Side-chain replacements in a nanobody designed against a Thermocladium HEPN protein

The target was a HEPN domain-containing protein from Thermocladium, possibly a single domain of it: MVRCELEYVNAVRSKIGFDVPPIEEEGTMDEENCFAYAGIYLLGDIYVVYMKDEERVCIEEASTIDEAREVAKRFVKSIC

The starting binder was this nanobody, numbered sequentially like the target: EVQLQASGGGFVQPGGSLRLSCAASGYTLSTYAVGWFRQAPGKEREFVSAIGRGGSTFTYYADSVKGRFTISRDNSKNTVYLQMNSLRAEDTATYYCAPAGLFGPSPRESDYNYWGQGTQVTVSS

Structure prediction before any mutation:
Amino acid sequence: MVRCELEYVNAVRSKIGFDVPPIEEEGTMDEENCFAYAGIYLLGDIYVVYMKDEERVCIEEASTIDEAREVAKRFVKSIC
Amino acid sequence: EVQLQASGGGFVQPGGSLRLSCAASGYTLSTYAVGWFRQAPGKEREFVSAIGRGGSTFTYYADSVKGRFTISRDNSKNTVYLQMNSLRAEDTATYYCAPAGLFGPSPRESDYNYWGQGTQVTVSS
Repeated sequence: MVRCELEYVNAVRSKIGFDVPPIEEEGTMDEENCFAYAGIYLLGDIYVVYMKDEERVCIEEASTIDEAREVAKRFVKSIC
Repeated sequence: EVQLQASGGGFVQPGGSLRLSCAASGYTLSTYAVGWFRQAPGKEREFVSAIGRGGSTFTYYADSVKGRFTISRDNSKNTVYLQMNSLRAEDTATYYCAPAGLFGPSPRESDYNYWGQGTQVTVSS
């Protein structure tokens, strides 16, 4: 379930912190010059898909890496 | 806690070129996306360009600089560059670079928390 509430997003950011890099990333290519980004983070037993465009940041949790990859691809494609 | 230093500014005539550098010491810059922003006196800081982490092909430009500016990364020198061509008077500003943390590149200033000192670019006849 996608959630974009600022309090929720900030709580997840705090758990990830500055030192935990994404295990995978998806974004737009140069030629479109359209901004969409999705990063996949592992927190404990779950995957967190951190997604952003020019207007907002949203998060979706996933149980498997394949599910997280589909969430990330779908988001980037839906924006660009 | 990662800090970046912008350098390479100067005085240049309209139509000229400059290359800015953004370097980190003590840290591997390729683990971070990097954004360039600029601020002219009396104006808000505005987005210029962003590049993804090392190994990524992500680049993004503000419309006002697309086609004239090129962002690039040289991991062997632990440095991100902003090549500025066809400079105009309206490009005059202090230019800043900042790491995007580990949440990827962004055109939003509020997504960057660690700002170093900027480098002055002045485009004037």

All structures and binding outcomes here were computed, not measured.

The first design made the replacement P107G in the binder's CDR3 loop, and predicted affinity decreased. P107 had rested against the target's F35, whereas the glycine version could not be placed on the target with confidence. Glycine offers no side chain for an aromatic ring to lean on and loosens the backbone, and either could have mattered. The starting sequence remained the baseline.

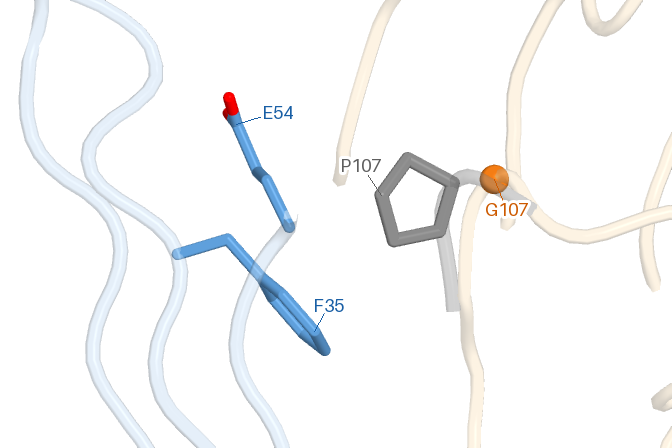
P107G near the target's F35 and E54, with the old side chain in gray, the new one in orange and target residues in blue. Dashes in these pictures mark polar contacts in a single prediction; the description keeps to bonds found in a majority of the models.

G104K, also in CDR3, was far less likely to bind, by the model, and was discarded. The backbone of G104 had hydrogen-bonded to the target's K52. No reliable binding position emerged with lysine, so the explanation is an inference: a long side chain may not fit where the loop runs so close to the target.

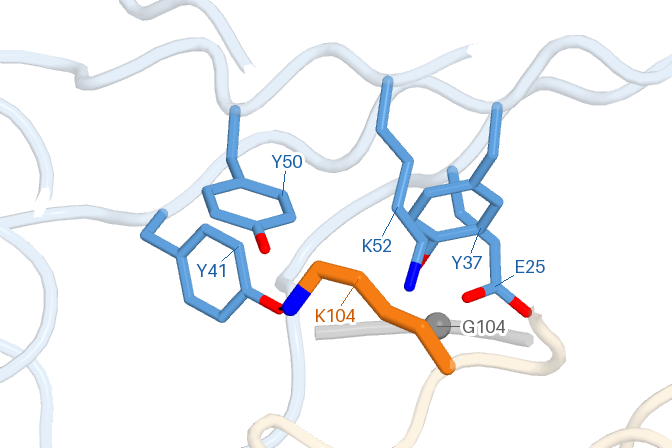
G104K with the target's E25, Y37, Y41, Y50 and K52.

The CDR3 pair G101N and S106T reduced predicted binding and was not kept. G101 had only grazed the target's F18, and S106 its F35 and K52. Both replacements added bulk, which might have disturbed the loop, but the modelled complex was too uncertain to show this or to single out either one.

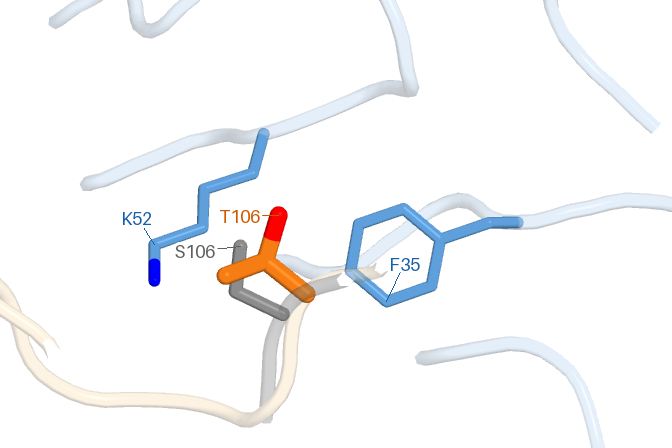
S106T beside the target's F35 and K52.

Combining G104W with R108Q in CDR3 was predicted to impair binding, so the baseline stood. G104 had bonded to the target's K52, and R108 to the backbone of its D53 and E54. The new design had no trustworthy placement. Tryptophan may have crowded position 104, or the shorter, neutral glutamine may have suited that acidic loop poorly.

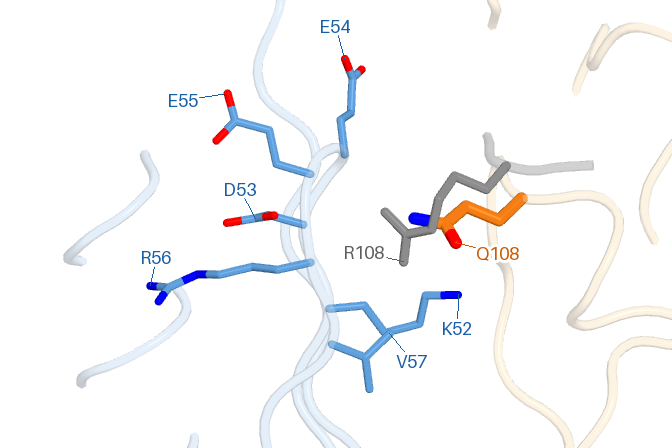
R108Q with the target's K52 through V57.

With L102Y and F103L, neighbors in CDR3, predicted affinity increased greatly, and this design became the baseline. L102 had lain across the target's F18, D19, V20 and P21, with its backbone bonded to Y41. Tyrosine preserved all of this, reached P22 and added a backbone-to-backbone hydrogen bond with G17. Aromatic rings pack well against prolines, which may explain the fit. L103 gave up phenylalanine's contact with the target's Y41 but still touched R13, I16 and Y50 and kept the backbone bond to K52. Elsewhere, the binder's P99 met F18 and its T59 let go of D30. The two replacements came together, so neither can take the credit alone.

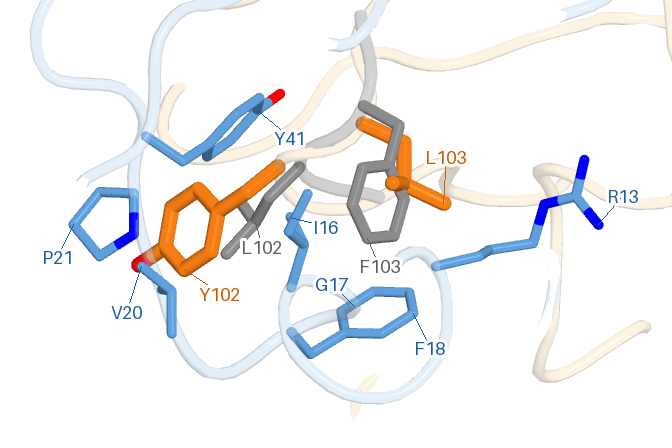
L102Y and F103L with the target's R13, I16, G17, F18, V20, P21 and Y41.

Next came Y32R in CDR1 and P105N in CDR3, a design that ranked far lower and was dropped. Y32 had packed against the target's F18, while P105 had lain on Y37 and bonded through its backbone to K52. The model found no dependable arrangement for the pair. Each replacement put a polar group where a ring had met an aromatic partner, a plausible cost at either site.

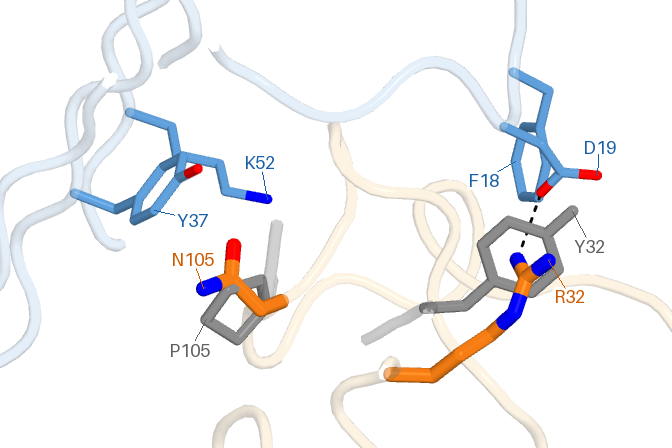
P105N and Y32R with the target's F18, D19, Y37 and K52.

Predicted binding was reduced by the CDR3 combination Y102E, R108K and Y114P, which was not carried forward. The nanobody shifted on the target. E102 left tyrosine's site along G17 to P22 for the target's R13, Y50 and K52, forming a salt bridge with the lysine. K108 merely brushed E54 and E55, where arginine had bonded to the backbone, and P114 lost tyrosine's contact with F18. The binder's R53 also lost its salt bridge to E25. A new charge pair can thus accompany a poorer interface overall.

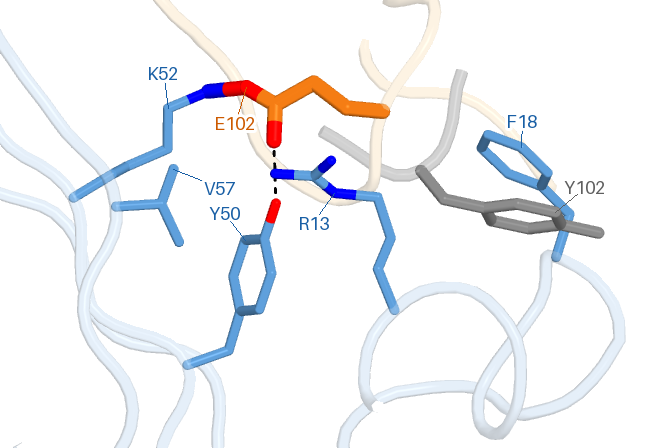
Y102E with the target's R13, F18, Y50, K52 and V57, the old binder laid onto the new pose.

The single CDR3 replacement A100L sharply decreased predicted affinity and was set aside. Alanine had made only glancing contact with the target's G17 and F18, and the leucine version had no convincing placement. The contacts do not explain so large a loss, though leucine may have upset the loop's own shape.

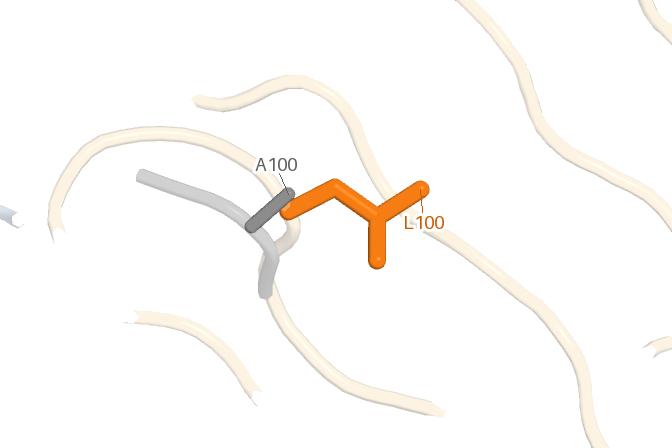
A100L laid onto the earlier design's pose, with no target residue close enough to be drawn.

T31N in CDR1, together with P107T and N113D in CDR3, was predicted to improve binding, and all were carried into the new baseline. Position 31 had no steady contact before or after. T107 rested on the target's F35 as proline had, suggesting that this spot could use a small side chain without needing proline's ring. D113 sat more fully against F18 than asparagine had, while the binder's K66 lost a bond to the backbone of E31. These modest changes do not reveal the source of the gain.

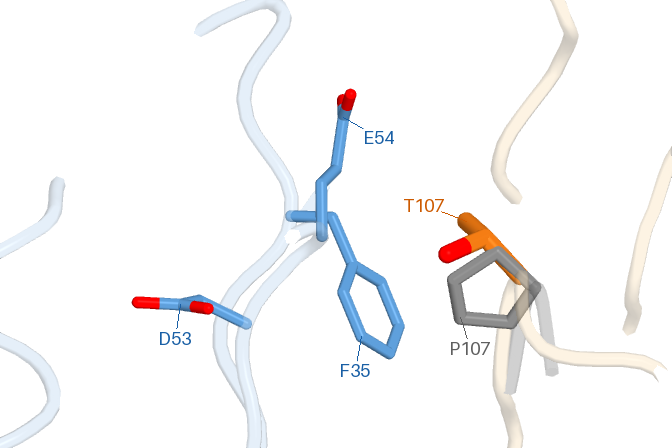
P107T with the target's F35, D53 and E54.

L103D in CDR3 made the nanobody much less likely to bind, by the model, and leucine was retained. Aspartate formed a salt bridge with the target's R13 and kept the contacts with Y50 and K52, but lost I16. The binder's V2, Y32 and P99 also came away from F18. The site appeared to prefer a hydrophobic side chain, perhaps because the salt bridge could not repay the cost of taking a charge out of water.

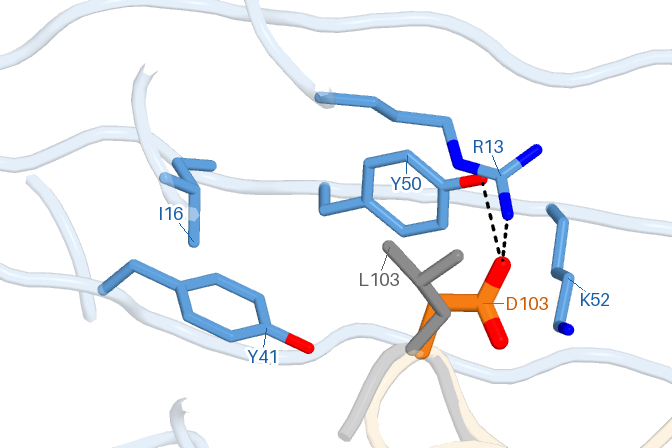
L103D with the target's R13, I16, Y41, Y50 and K52.

A design carrying T59A in CDR2 and G104S in CDR3 ranked much lower, leaving the baseline in place. T59, which in this baseline again hydrogen-bonded to the target's D30, lost that contact as alanine. S104 pressed against Y37, Y50 and K52 in place of glycine's backbone bond. The nanobody shifted, breaking the links from its R53 to the target's E25 and from its Y60 to E54. Given the lysine and tryptophan results, even serine may have been too large at 104, although T59A could have contributed.

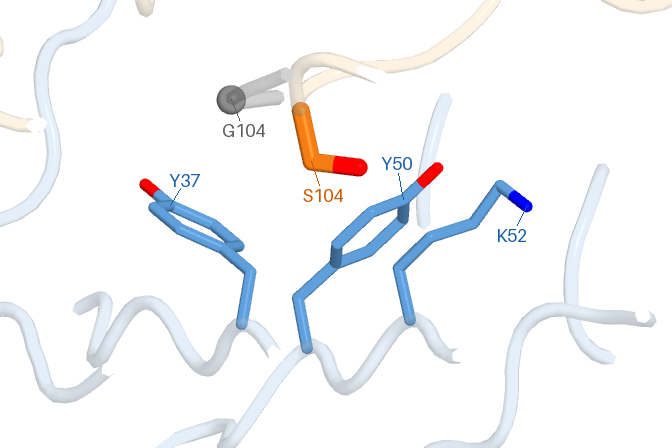
G104S with the target's Y37, Y50 and K52.

Predicted affinity decreased with Y32L in CDR1 and S110G in CDR3, and neither was adopted. Leucine still touched the target's F18, and position 110 still only skimmed R13. The clearer changes were indirect: the salt bridge to R13 passed from the binder's D111 to D113, and R108 lost its bond to the backbone of E55. Added flexibility at 110 or the lost ring at 32 might have been responsible.

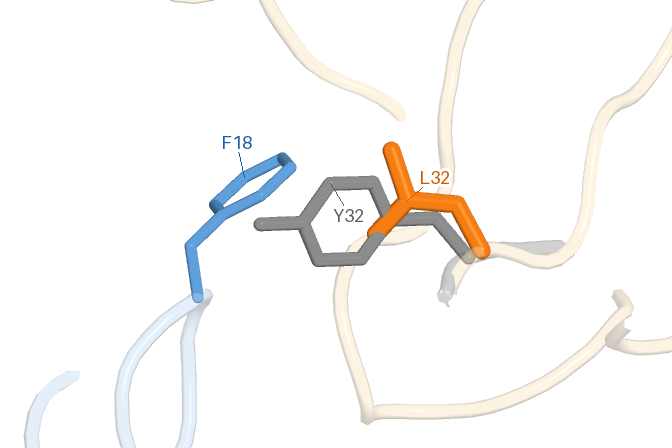
Y32L beside the target's F18.

Y102R in CDR3 was predicted to impair binding severely, so tyrosine stayed. Arginine kept the backbone bond to the target's Y41 and made hydrogen bonds to the backbone of I16 and F18, but abandoned the packing along D19, V20, P21 and P22. This lone replacement suggested that covering that largely nonpolar stretch mattered more than new polar contacts, consistent with the glutamate design.

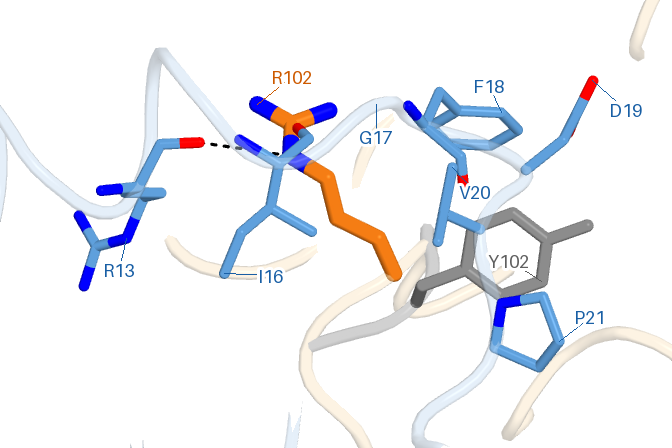
Y102R with the target's R13 and I16 through P21.

When F58Y in CDR2 was paired with D111G in CDR3, predicted binding was greatly reduced, and the baseline held. Position 58 moved from the target's M29 to G27, T28 and F35, where the starting phenylalanine had sat. D111 had formed salt bridges with R13 and K52 and a hydrogen bond with Y50, all of which glycine lost. That loss looked the likelier cause, though the design did not isolate it.

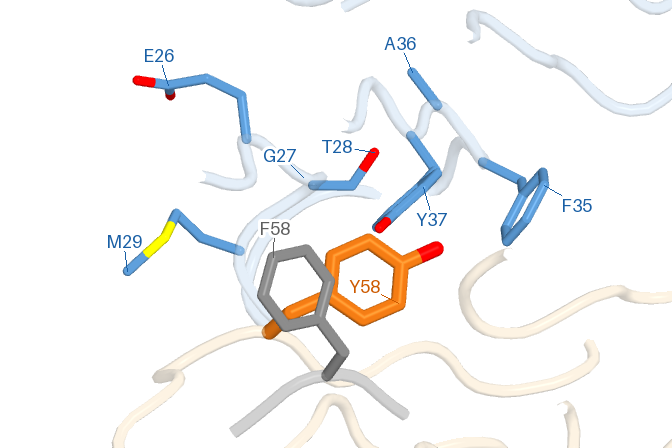
F58Y with the target's E26 through M29 and F35 through Y37.

The CDR3 replacement R108H increased predicted affinity and became part of the baseline. Arginine had bonded to the backbone of the target's E55. Histidine bonded to the backbone of D53 instead and packed against E55, R56 and V57. The binder's D111 also settled against Y50, and its K66 regained the bond to E31. A compact ring that can both pack and hydrogen-bond may suit this site better than the flexible arginine, lysine or glutamine.

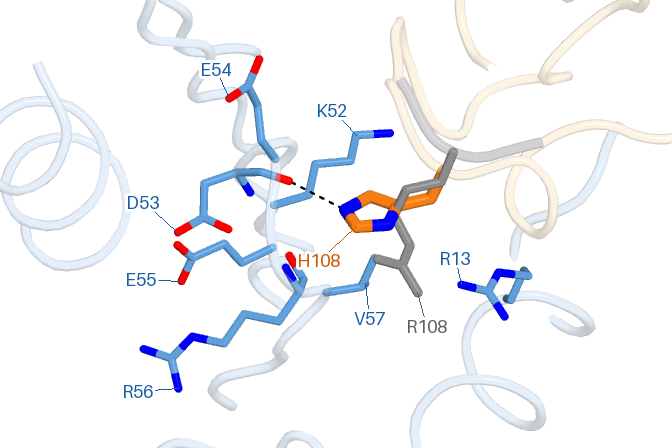
R108H with the target's R13 and K52 through V57.

D111Y, again in CDR3, brought a large decrease in predicted affinity and was not kept. Tyrosine packed against the target's R13 and V57, but could not replace aspartate's salt bridges to R13 and K52, and the bond to Y50 disappeared. The binder's H108 also lost its bond to D53. Made alone, this replacement supported the inference from D111G that the site favored a negative charge.

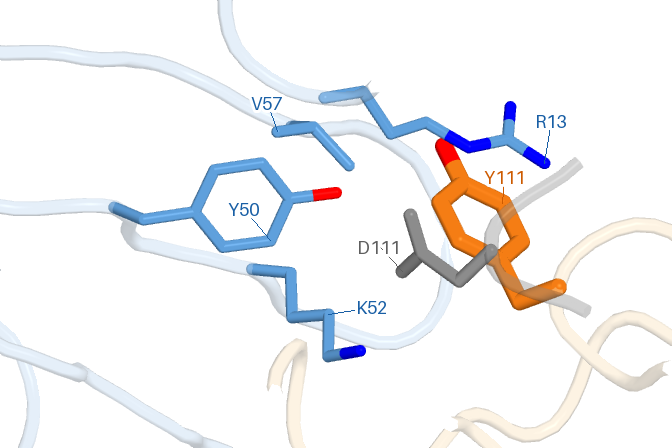
D111Y with the target's R13, Y50, K52 and V57.

The best design overall was the one completed by R108H, which also carried T31N, L102Y, F103L, P107T and N113D. It ranked far higher than the start and had a confidently predicted interface.

Its sequence was: EVQLQASGGGFVQPGGSLRLSCAASGYTLSNYAVGWFRQAPGKEREFVSAIGRGGSTFTYYADSVKGRFTISRDNSKNTVYLQMNSLRAEDTATYYCAPAGYLGPSTHESDYDYWGQGTQVTVSS

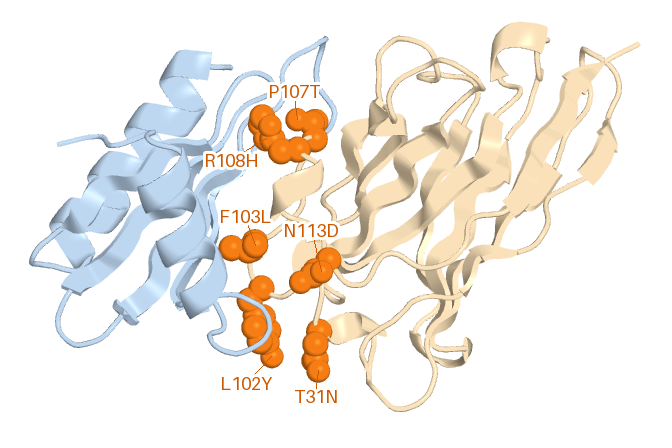
The final complex, with the target in pale blue, the binder in pale orange and side chains that differ from the start as orange spheres.

The predictions favored an interface carried mainly by CDR3. They preferred tyrosine at binder position 102 to cover the target's F18 through P22, a hydrophobic residue such as leucine at 103 against I16 and Y50, and glycine at 104, with the loop's backbone bonded to K52. They also favored histidine at 108 against the target's D53 through V57, and aspartate at 111 to pair with R13 and K52.

Around this core, the favored design kept Y32 and Y114 on the target's F18, P105 on Y37, T107, F58 and Y60 on F35, and R53 paired with E25, though these residues' separate contributions were not established. The predictions argued against charges at 102 or 103, added bulk at 100 or 104, glycine at 107 and loss of the acid at 111. New salt bridges and hydrogen bonds did not improve predicted binding when they came at the expense of well-matched nonpolar packing.